Engineer: A phenylalanine sits in a loop of this binding site, with several helical arginines for company. The target is a leucine-rich repeat protein from Perkinsela sp. CCAP 1560/4, and the binder is a nanobody.

Target sequence: MSTILFIALHAAESREYSTHDYIRFQRHCMLAVFDLQQTRQSINRMDKTRILRWRDDPFAVCAWRGVTCMYSIVRAIEWDTELSGDHAVRLTWMDVRWLPPTVHRVLIANQFGCKPSPASTRHFPREVTNLRMSCCALFGSIDMTVLPLSLEILDLAGNQFHGELVLANLPRSLVIMNLRRNDFHSVLVDNESLPSNFRQCALCRYQKNRVHVRTVTGAPVDGRVIVERINIFGRVYID

Starting nanobody: EVQLVESGGGLVQAGGSLRLSCVASGITIKNDALAWYRQPPGNERDWVATIYETLPLYADSVKGRFTVSRDNAKNTLYLQMNSLEPEDTATYYCWDYDRRIWGQGTLVTVSS

Computed backbone of the complex, before any changes:
């Protein structure tokens, strides 16, 4: 999915494209978040999501709740059920691999009952600076070597990401990573490669599960990497 | 010149039918997502129907009564309106999502 999207955007950059070609492509991306291969199912899901305002056209993606466009280009998405109250967008299906590559800010949060597709780092929008997708039942792995180069904030807290986290070769722009409440079993840190503006990476697993922490040299981990634990009452603490 | 031109509006009694056409010139619409909108007197434009690839979609107020279609050979978008009600009175516009072009509109008046 993202490979096809990447190839299509690369081809567009290598020839003259009109704005209407890009607007058509962007609409495909936004609809594909709801499962493009089943477009009728995607439209049915939109009825339950509240993404449409009163009598709104489902194909006018810049008019969707929580979507901000600049010159018809999607630049921000905000679908947080805790922030928006009665008008909150509530997703039932989600494929974050189809987020438009030109989006700069993403907040998709607290999507209880949502059934996401697998996510992976190579599918993150390439122009994103603020990527927050918390409490969305997301799963997959995170590969730090393919994080978007403009990324400043990564918040993937409260999901089901797994594996070993390798904190090396991070984007120079990266400031904050919130990876709390996931299923990472270990973290390997290259203390000397942390970006100069980097402030914090925080992570923990659910309940009493451990995270194995080490550095490439064996030295103590940099204090900006915070491994937390959750006690039996669900409260976060530093071990 | 690129334009969309609607036709087929007029006066009709409640319960009647009309067929609107939107003919495109200067562009080929076969790959475009297209819609009908309407503007009731004194109100904002409301979405009526969309045709996206082969998939038609309808606003709840017209579902079951209106049918959107297109004829790519004639470069034309259609709206078949059946069981018309006075609340359907509006100026009807066609819209090309991809090119962001409106037609000039065609007036439909439904008398009680």
């Amino acid at each position: 999915m993202s490979t096809i999207l990447f190839i299509a955007l690369h081809a567009a950059e290598s020839r003259e494209y009109s704005t209407h070609d890009y607007i058509r492509f962007q609409r495909h991306c936004m609809l594909a978040v709801f499962d493009l291969q089943q477009t009728r199912q995607s439209i049915n899901r939109m009825d339950k999501t509240r993404i449409l305002r009163w009598r709104d056209d489902p194909f006018a993606v810049c008019a969707w709740r929580g979507v901000t466009c600049m010159y018809s280009i999607v630049r921000a998405i905000e679908w947080d059920t805790e922030l928006s109250g009665d008008h909150a967008v509530r997703l039932t299906w989600m494929d974050v691999r189809w987020l438009p590559p030109t989006v700069h800010r993403v907040l998709i949060a607290n999507q209880f009952g949502c059934k996401p597709s697998p996510a992976s780092t190579r599918h993150f929008p390439r122009e994103v600076t603020n990527l927050r997708m918390s409490c969305c039942a997301l799963f997959g792995s995170i590969d730090m070597t393919v994080l978007p180069l403009s990324l400043e904030i990564l918040d993937l807290a409260g999901n089901q990401f797994h594996g070993e986290l390798v904190l090396a070769n991070l984007p120079r722009s990266l400031v904050i990573m919130n990876l709390r409440r996931n299923d990472f079993h270990s973290v390997l840190v290259d203390n000397e490669s942390l970006p100069s503006n980097f402030r914090q990476c925080a992570l923990c697993r659910y309940q009493k599960n451990r995270v194995h922490v080490r550095t490439v040299t064996g030295a103590p981990v940099d204090g900006r990497v915070i491994v937390e634990r959750i006690n039996i009452f669900g409260r976060v603490y530093i071990d | 010149e690129v334009q969309l031109v609607e036709s087929g509006g007029g006066l009709v009694q409640a319960g009647g039918s009309l067929r609107l056409s939107c003919v495109a010139s200067g562009i080929t619409i076969k790959n475009d997502a297209l819609a009908w909108y309407r503007q009731p007197p004194g109100n904002e434009r409301d979405w009526v129907a969309t045709i996206y690839e082969t998939l038609p979609l309808y606003a709840d107020s017209v579902k079951g009564r209106f049918t959107v279609s297109r004829d790519n050979a004639k470069n034309t978008l259609y709206l078949q309106m059946n069981s018309l009600e006075p609340e359907d009175t509006a100026t009807y516009y066609c819209w090309d999502y991809d090119r962001r072009i409106w037609g000039q509109g065609t007036l439909v008046t439904v008398s009680s």

How do they meet?

Analyst: The structures and binding outcomes here all come from computation, not measurement. Numbering is sequential along each chain, with no antibody scheme. Binder T50, Y52, L57 and Y97 surround that phenylalanine, target F59. Binder Y37 and Y97 hydrogen-bond to target D57. Binder D32 forms a salt bridge with target R24, and binder D98 with both R24 and R27. Each mutant is compared with the baseline, the best design so far.

Engineer: What do N31R and L55N do together?

Analyst: They are predicted to be very harmful. In the baseline, binder N31 hydrogen-bonds through its backbone to target R24, and binder L55 rests against target T39. The mutant has no reliable placement. Repulsion between arginines or lost leucine packing could be responsible, but the effects cannot be separated.

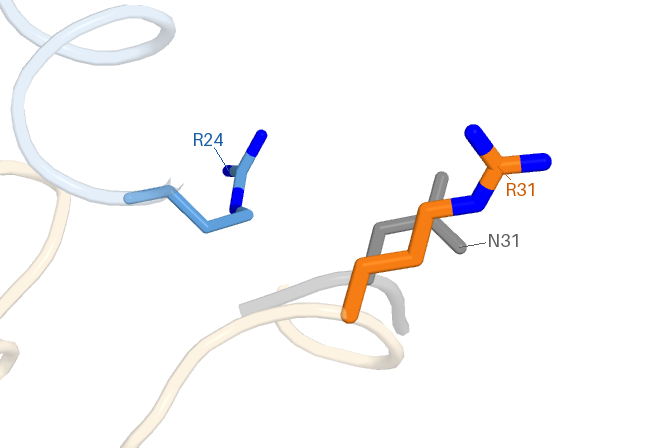
Binder N31R is shown near target R24, with the old side chain gray, the new one orange and target residues blue. These views use one predicted model apiece and draw its polar contacts as dashes; the description keeps to bonds found in a majority of the models.

Engineer: What about Y52N, in CDR2?

Analyst: That change is computed to be favorable, and it enters the baseline. The tyrosine hydrogen-bonds to target H28 and lies against target L31 and F59, whereas asparagine only grazes F59. Binder A33 now reaches F59, so removing the bulky ring may let the surfaces settle together differently.

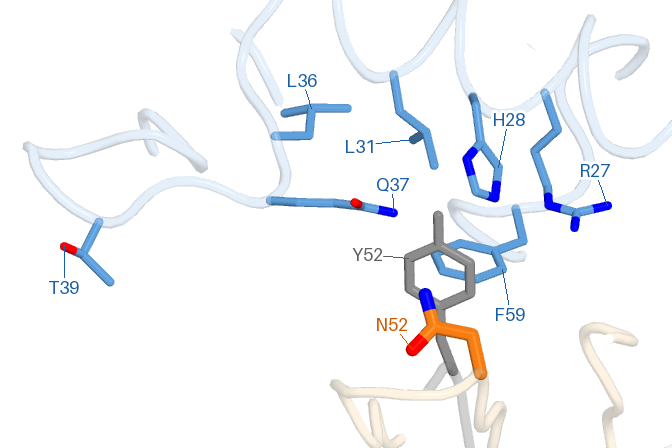
Binder Y52N is shown among target residues including H28, L31 and F59.

Engineer: And N52L with R100Y?

Analyst: The pair is expected to reduce affinity, so it is dropped. Leucine makes fuller contact with target F59, but binder A33 loses its own contact there. In CDR3, tyrosine touches target I23 and S72 just as arginine does. The contacts do not single out either change.

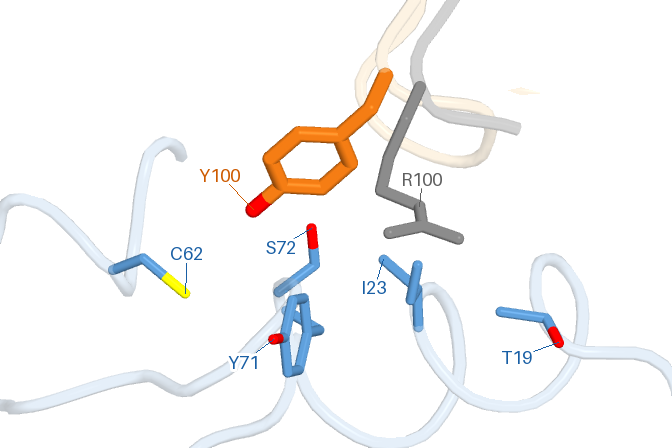
Binder R100Y is shown with target residues including I23, Y71 and S72.

Engineer: How does a CDR1 mutant with N31P and A35G fare?

Analyst: It is computed to be strongly unfavorable and is set aside. The nanobody shifts, and target R24 loses both its hydrogen bond to the backbone of binder position 31 and its salt bridge to binder D32. Position 35 has no lasting target contact before or after. Proline restricts a backbone and glycine loosens it, so either might distort the loop.

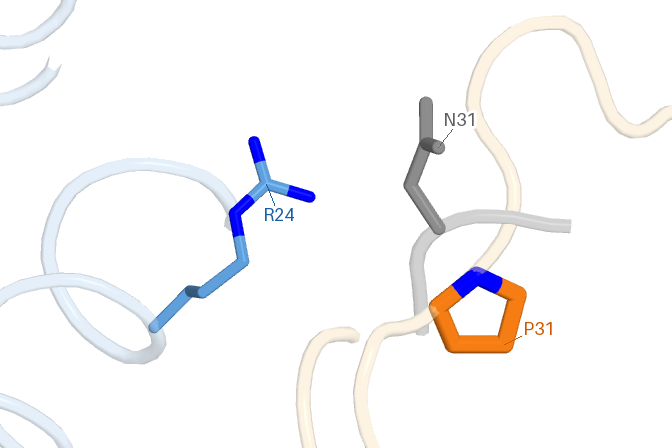
Binder N31P is shown beside target R24.

Engineer: What happens with D98Y, in CDR3?

Analyst: It is expected to reduce affinity sharply. The baseline aspartate lies against target H20 and R24 and pairs with the charges of R24 and R27. With tyrosine, no dependable bound arrangement emerges. Lost charge, added bulk or both could explain that.

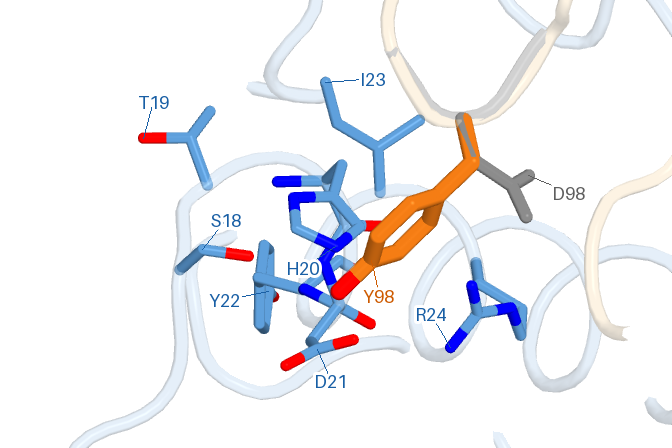
Binder D98Y is laid onto the earlier design's pose, near target H20, I23 and R24.

Engineer: And the smaller D98S?

Analyst: This too is predicted to be very harmful, leaving the nanobody's position uncertain. Serine is unlikely to crowd anything, but it cannot form salt bridges with target R24 and R27. That suggests the missing charge matters.

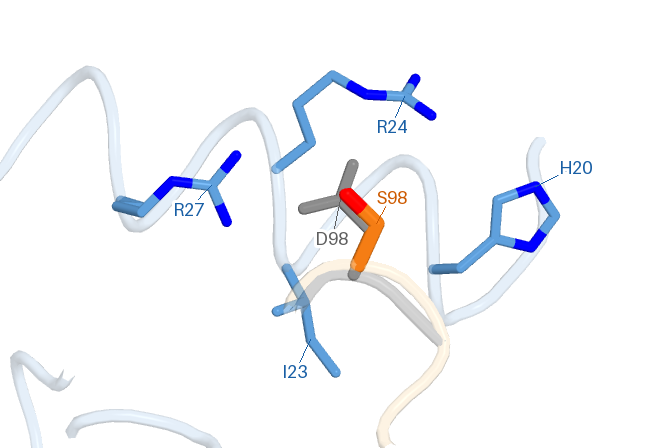
Binder D98S is laid onto the earlier design's pose, with target H20, I23, R24 and R27.

Engineer: What about D98E?

Analyst: It is computed to be strongly unfavorable as well, so D98 stays. Glutamate keeps the charge but adds a methylene group, and the mutant has no trustworthy docking. By inference, the target's arginine pair needs a carboxylate at aspartate's particular reach.

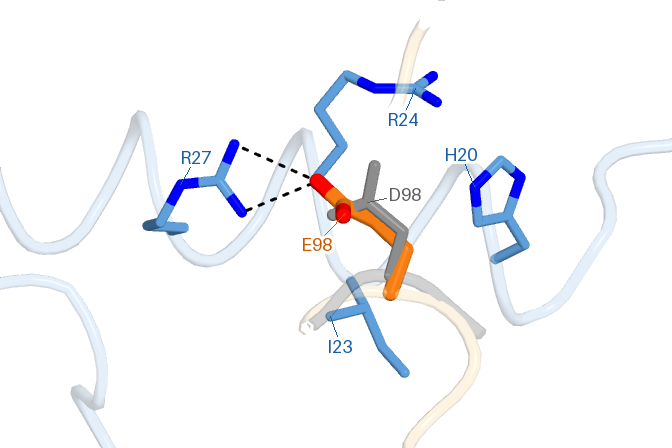
Binder D98E is shown with target H20, I23, R24 and R27.

Engineer: Suppose N52D comes with R100E?

Analyst: Together they are predicted to be helpful, and both join the baseline. Binder D52 sits against target F59, which asparagine only brushes. Binder E100 keeps the contact with target I23 and hydrogen-bonds to target S72. A more negative binder may suit this arginine-rich site, although neither new residue forms a salt bridge here and neither can take the credit alone.

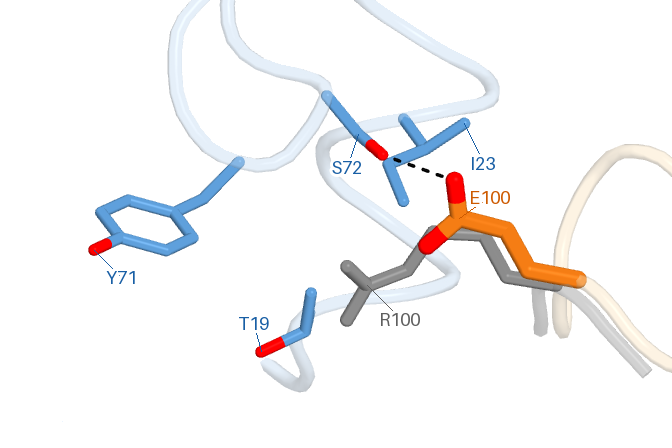
Binder R100E is shown with target T19, I23, Y71 and S72.

Engineer: How about T50P with E100D?

Analyst: That mutant is expected to reduce affinity greatly and is not kept. Proline touches target F59 as threonine does, but the shorter D100 loses target I23 and scarcely reaches S72. Binder A33 trades target F59 for R27, while binder N31 and D32 add contacts with target R24 and H20, respectively. Backbone strain from proline or the shorter acid might outweigh those gains.

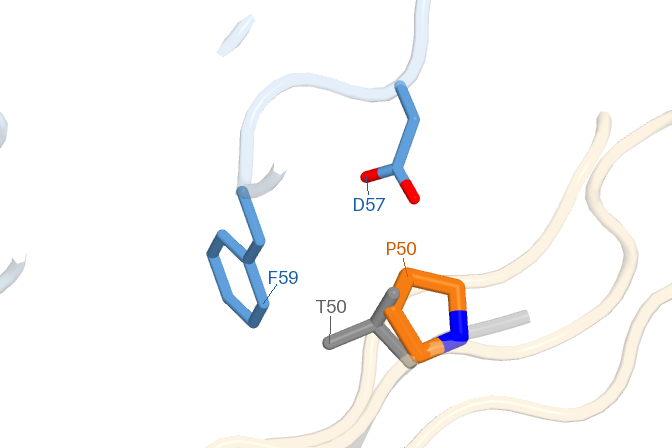
Binder T50P is shown beside target D57 and F59.

Engineer: What does L57V do in CDR2?

Analyst: It is predicted to be harmless but no real gain, so L57 remains. Leucine contacts target I43, P58 and F59, while valine contacts R40 and I43. Binder D52, T54 and L55 also gain polar links to target R40, which may offset the lost packing.

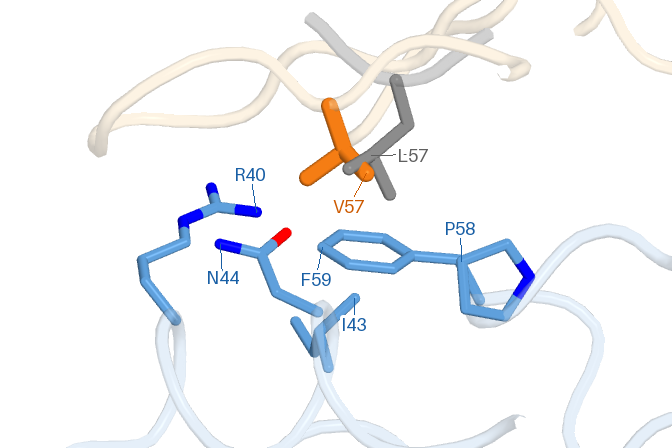
Binder L57V is shown among target residues including R40, I43, P58 and F59.

Engineer: And N31H combined with P56E?

Analyst: The combination is expected to enhance affinity and becomes the baseline. Binder H31 preserves the backbone hydrogen bond to target R24. Binder P56 has no persistent target contact, but E56 engages target R40 through a salt bridge and a backbone hydrogen bond. Binder L55 also regains target T39. The R40 pairing is a plausible cause, though no mutant isolates it.

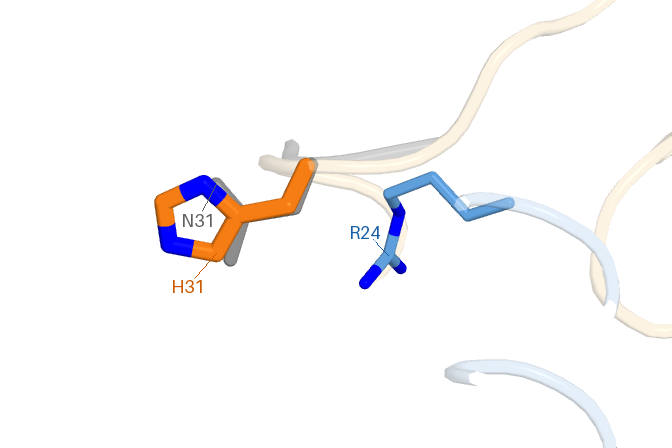
Binder N31H is shown next to target R24.

Engineer: What comes of D98M?

Analyst: It is computed to be highly unfavorable and is discarded. Methionine leans on target H20 and I23, giving up the salt bridges to R24 and R27. The nanobody moves, so binder H31 and D32 lose target R24 and binder L55 loses target T39. New links from binder E44 and R45 to target R55, and from binder D52 to target R27, apparently fail to compensate.

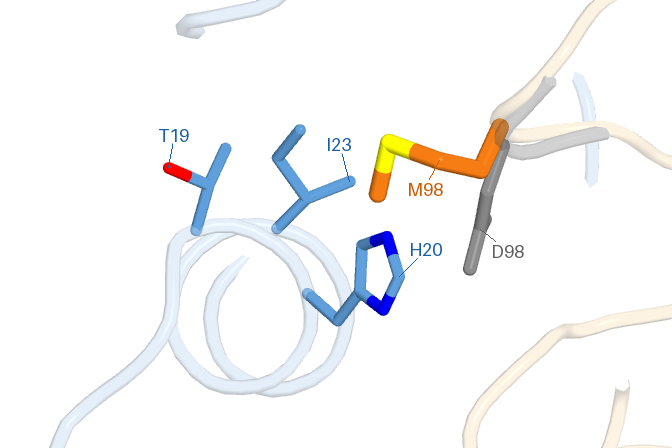
Binder D98M is shown near target T19, H20 and I23, with the old binder laid onto the new pose.

Engineer: How does L55M compare?

Analyst: It is computed to be neutral, and the baseline keeps leucine. Methionine retains target T39 and also reaches R40, I43 and F59. The contacts do not explain why this wider packing brings no benefit.

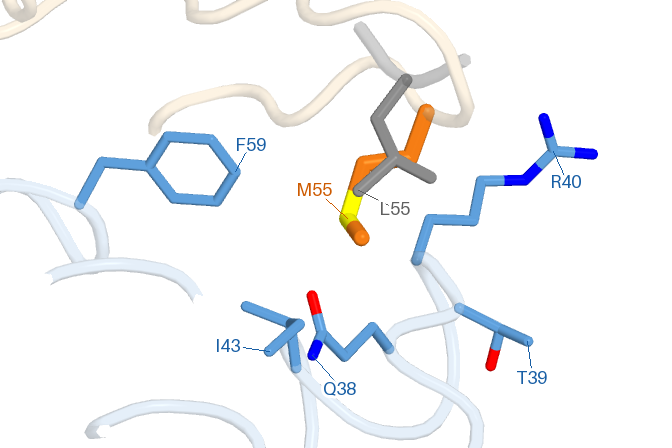
Binder L55M is shown with target Q38, T39, R40, I43 and F59.

Engineer: What about T50L together with D98M?

Analyst: They are predicted to be severely harmful, and neither is retained. In the baseline, binder T50 touches target F59 and binder D98 bridges target R24 and R27. The mutant cannot be placed with confidence. D98M alone is already very unfavorable in the predictions, so this says little about T50L.

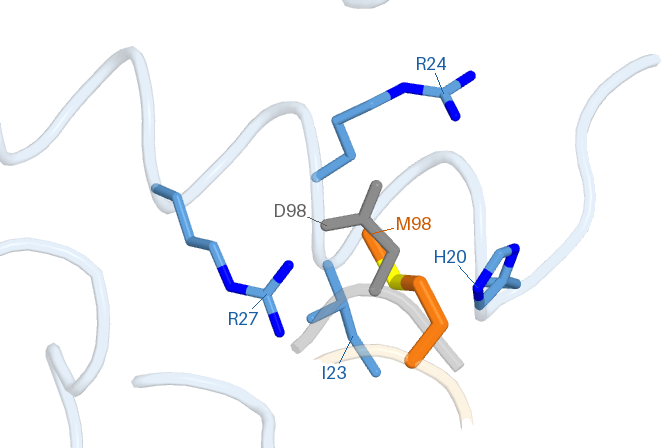
Binder D98M is shown with target H20, I23, R24 and R27.

Engineer: Which design comes out best overall?

Analyst: The one carrying N31H, Y52D, P56E and R100E relative to the start. It is computed to be far more favorable than the starting nanobody, and its interface is predicted with confidence.

Final nanobody: EVQLVESGGGLVQAGGSLRLSCVASGITIKHDALAWYRQPPGNERDWVATIDETLELYADSVKGRFTVSRDNAKNTLYLQMNSLEPEDTATYYCWDYDREIWGQGTLVTVSS

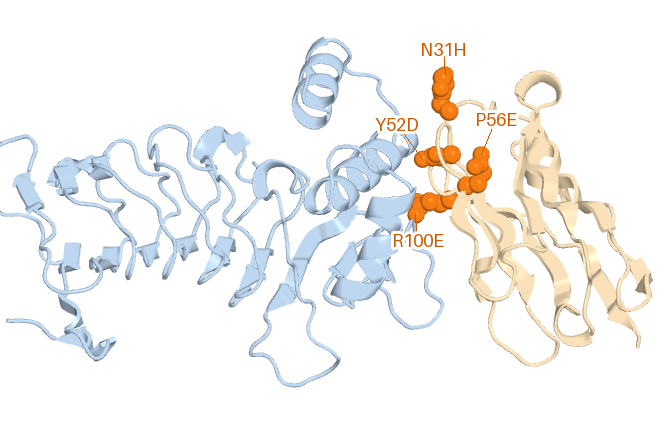
The whole final complex is shown with the target pale blue, the binder pale orange and the side chains that differ from the start as orange spheres.

Engineer: So what does this target want from a binder?

Analyst: The predictions favor acidic side chains placed against its arginines. The clearest is aspartate at binder position 98, facing target R24 and R27. Binder D32 also pairs with target R24, and binder E56 with target R40. Glutamate at binder position 100, beside target I23 and S72, is favored in company with D52.

Around target F59, the favored design has a small polar residue at binder position 52, with packing from binder A33, T50, L57 and Y97. The binder's aromatic Y37, W47 and Y97 cover target D57, although no mutant tests them. Binder position 55 accepts leucine or methionine, and 57 accepts leucine or valine.

The predictions argue against replacing binder D98, even with glutamate. They also disfavor the pairs N31R with L55N, N31P with A35G, T50P with E100D and, less strongly, N52L with R100Y, without showing which member of each is responsible.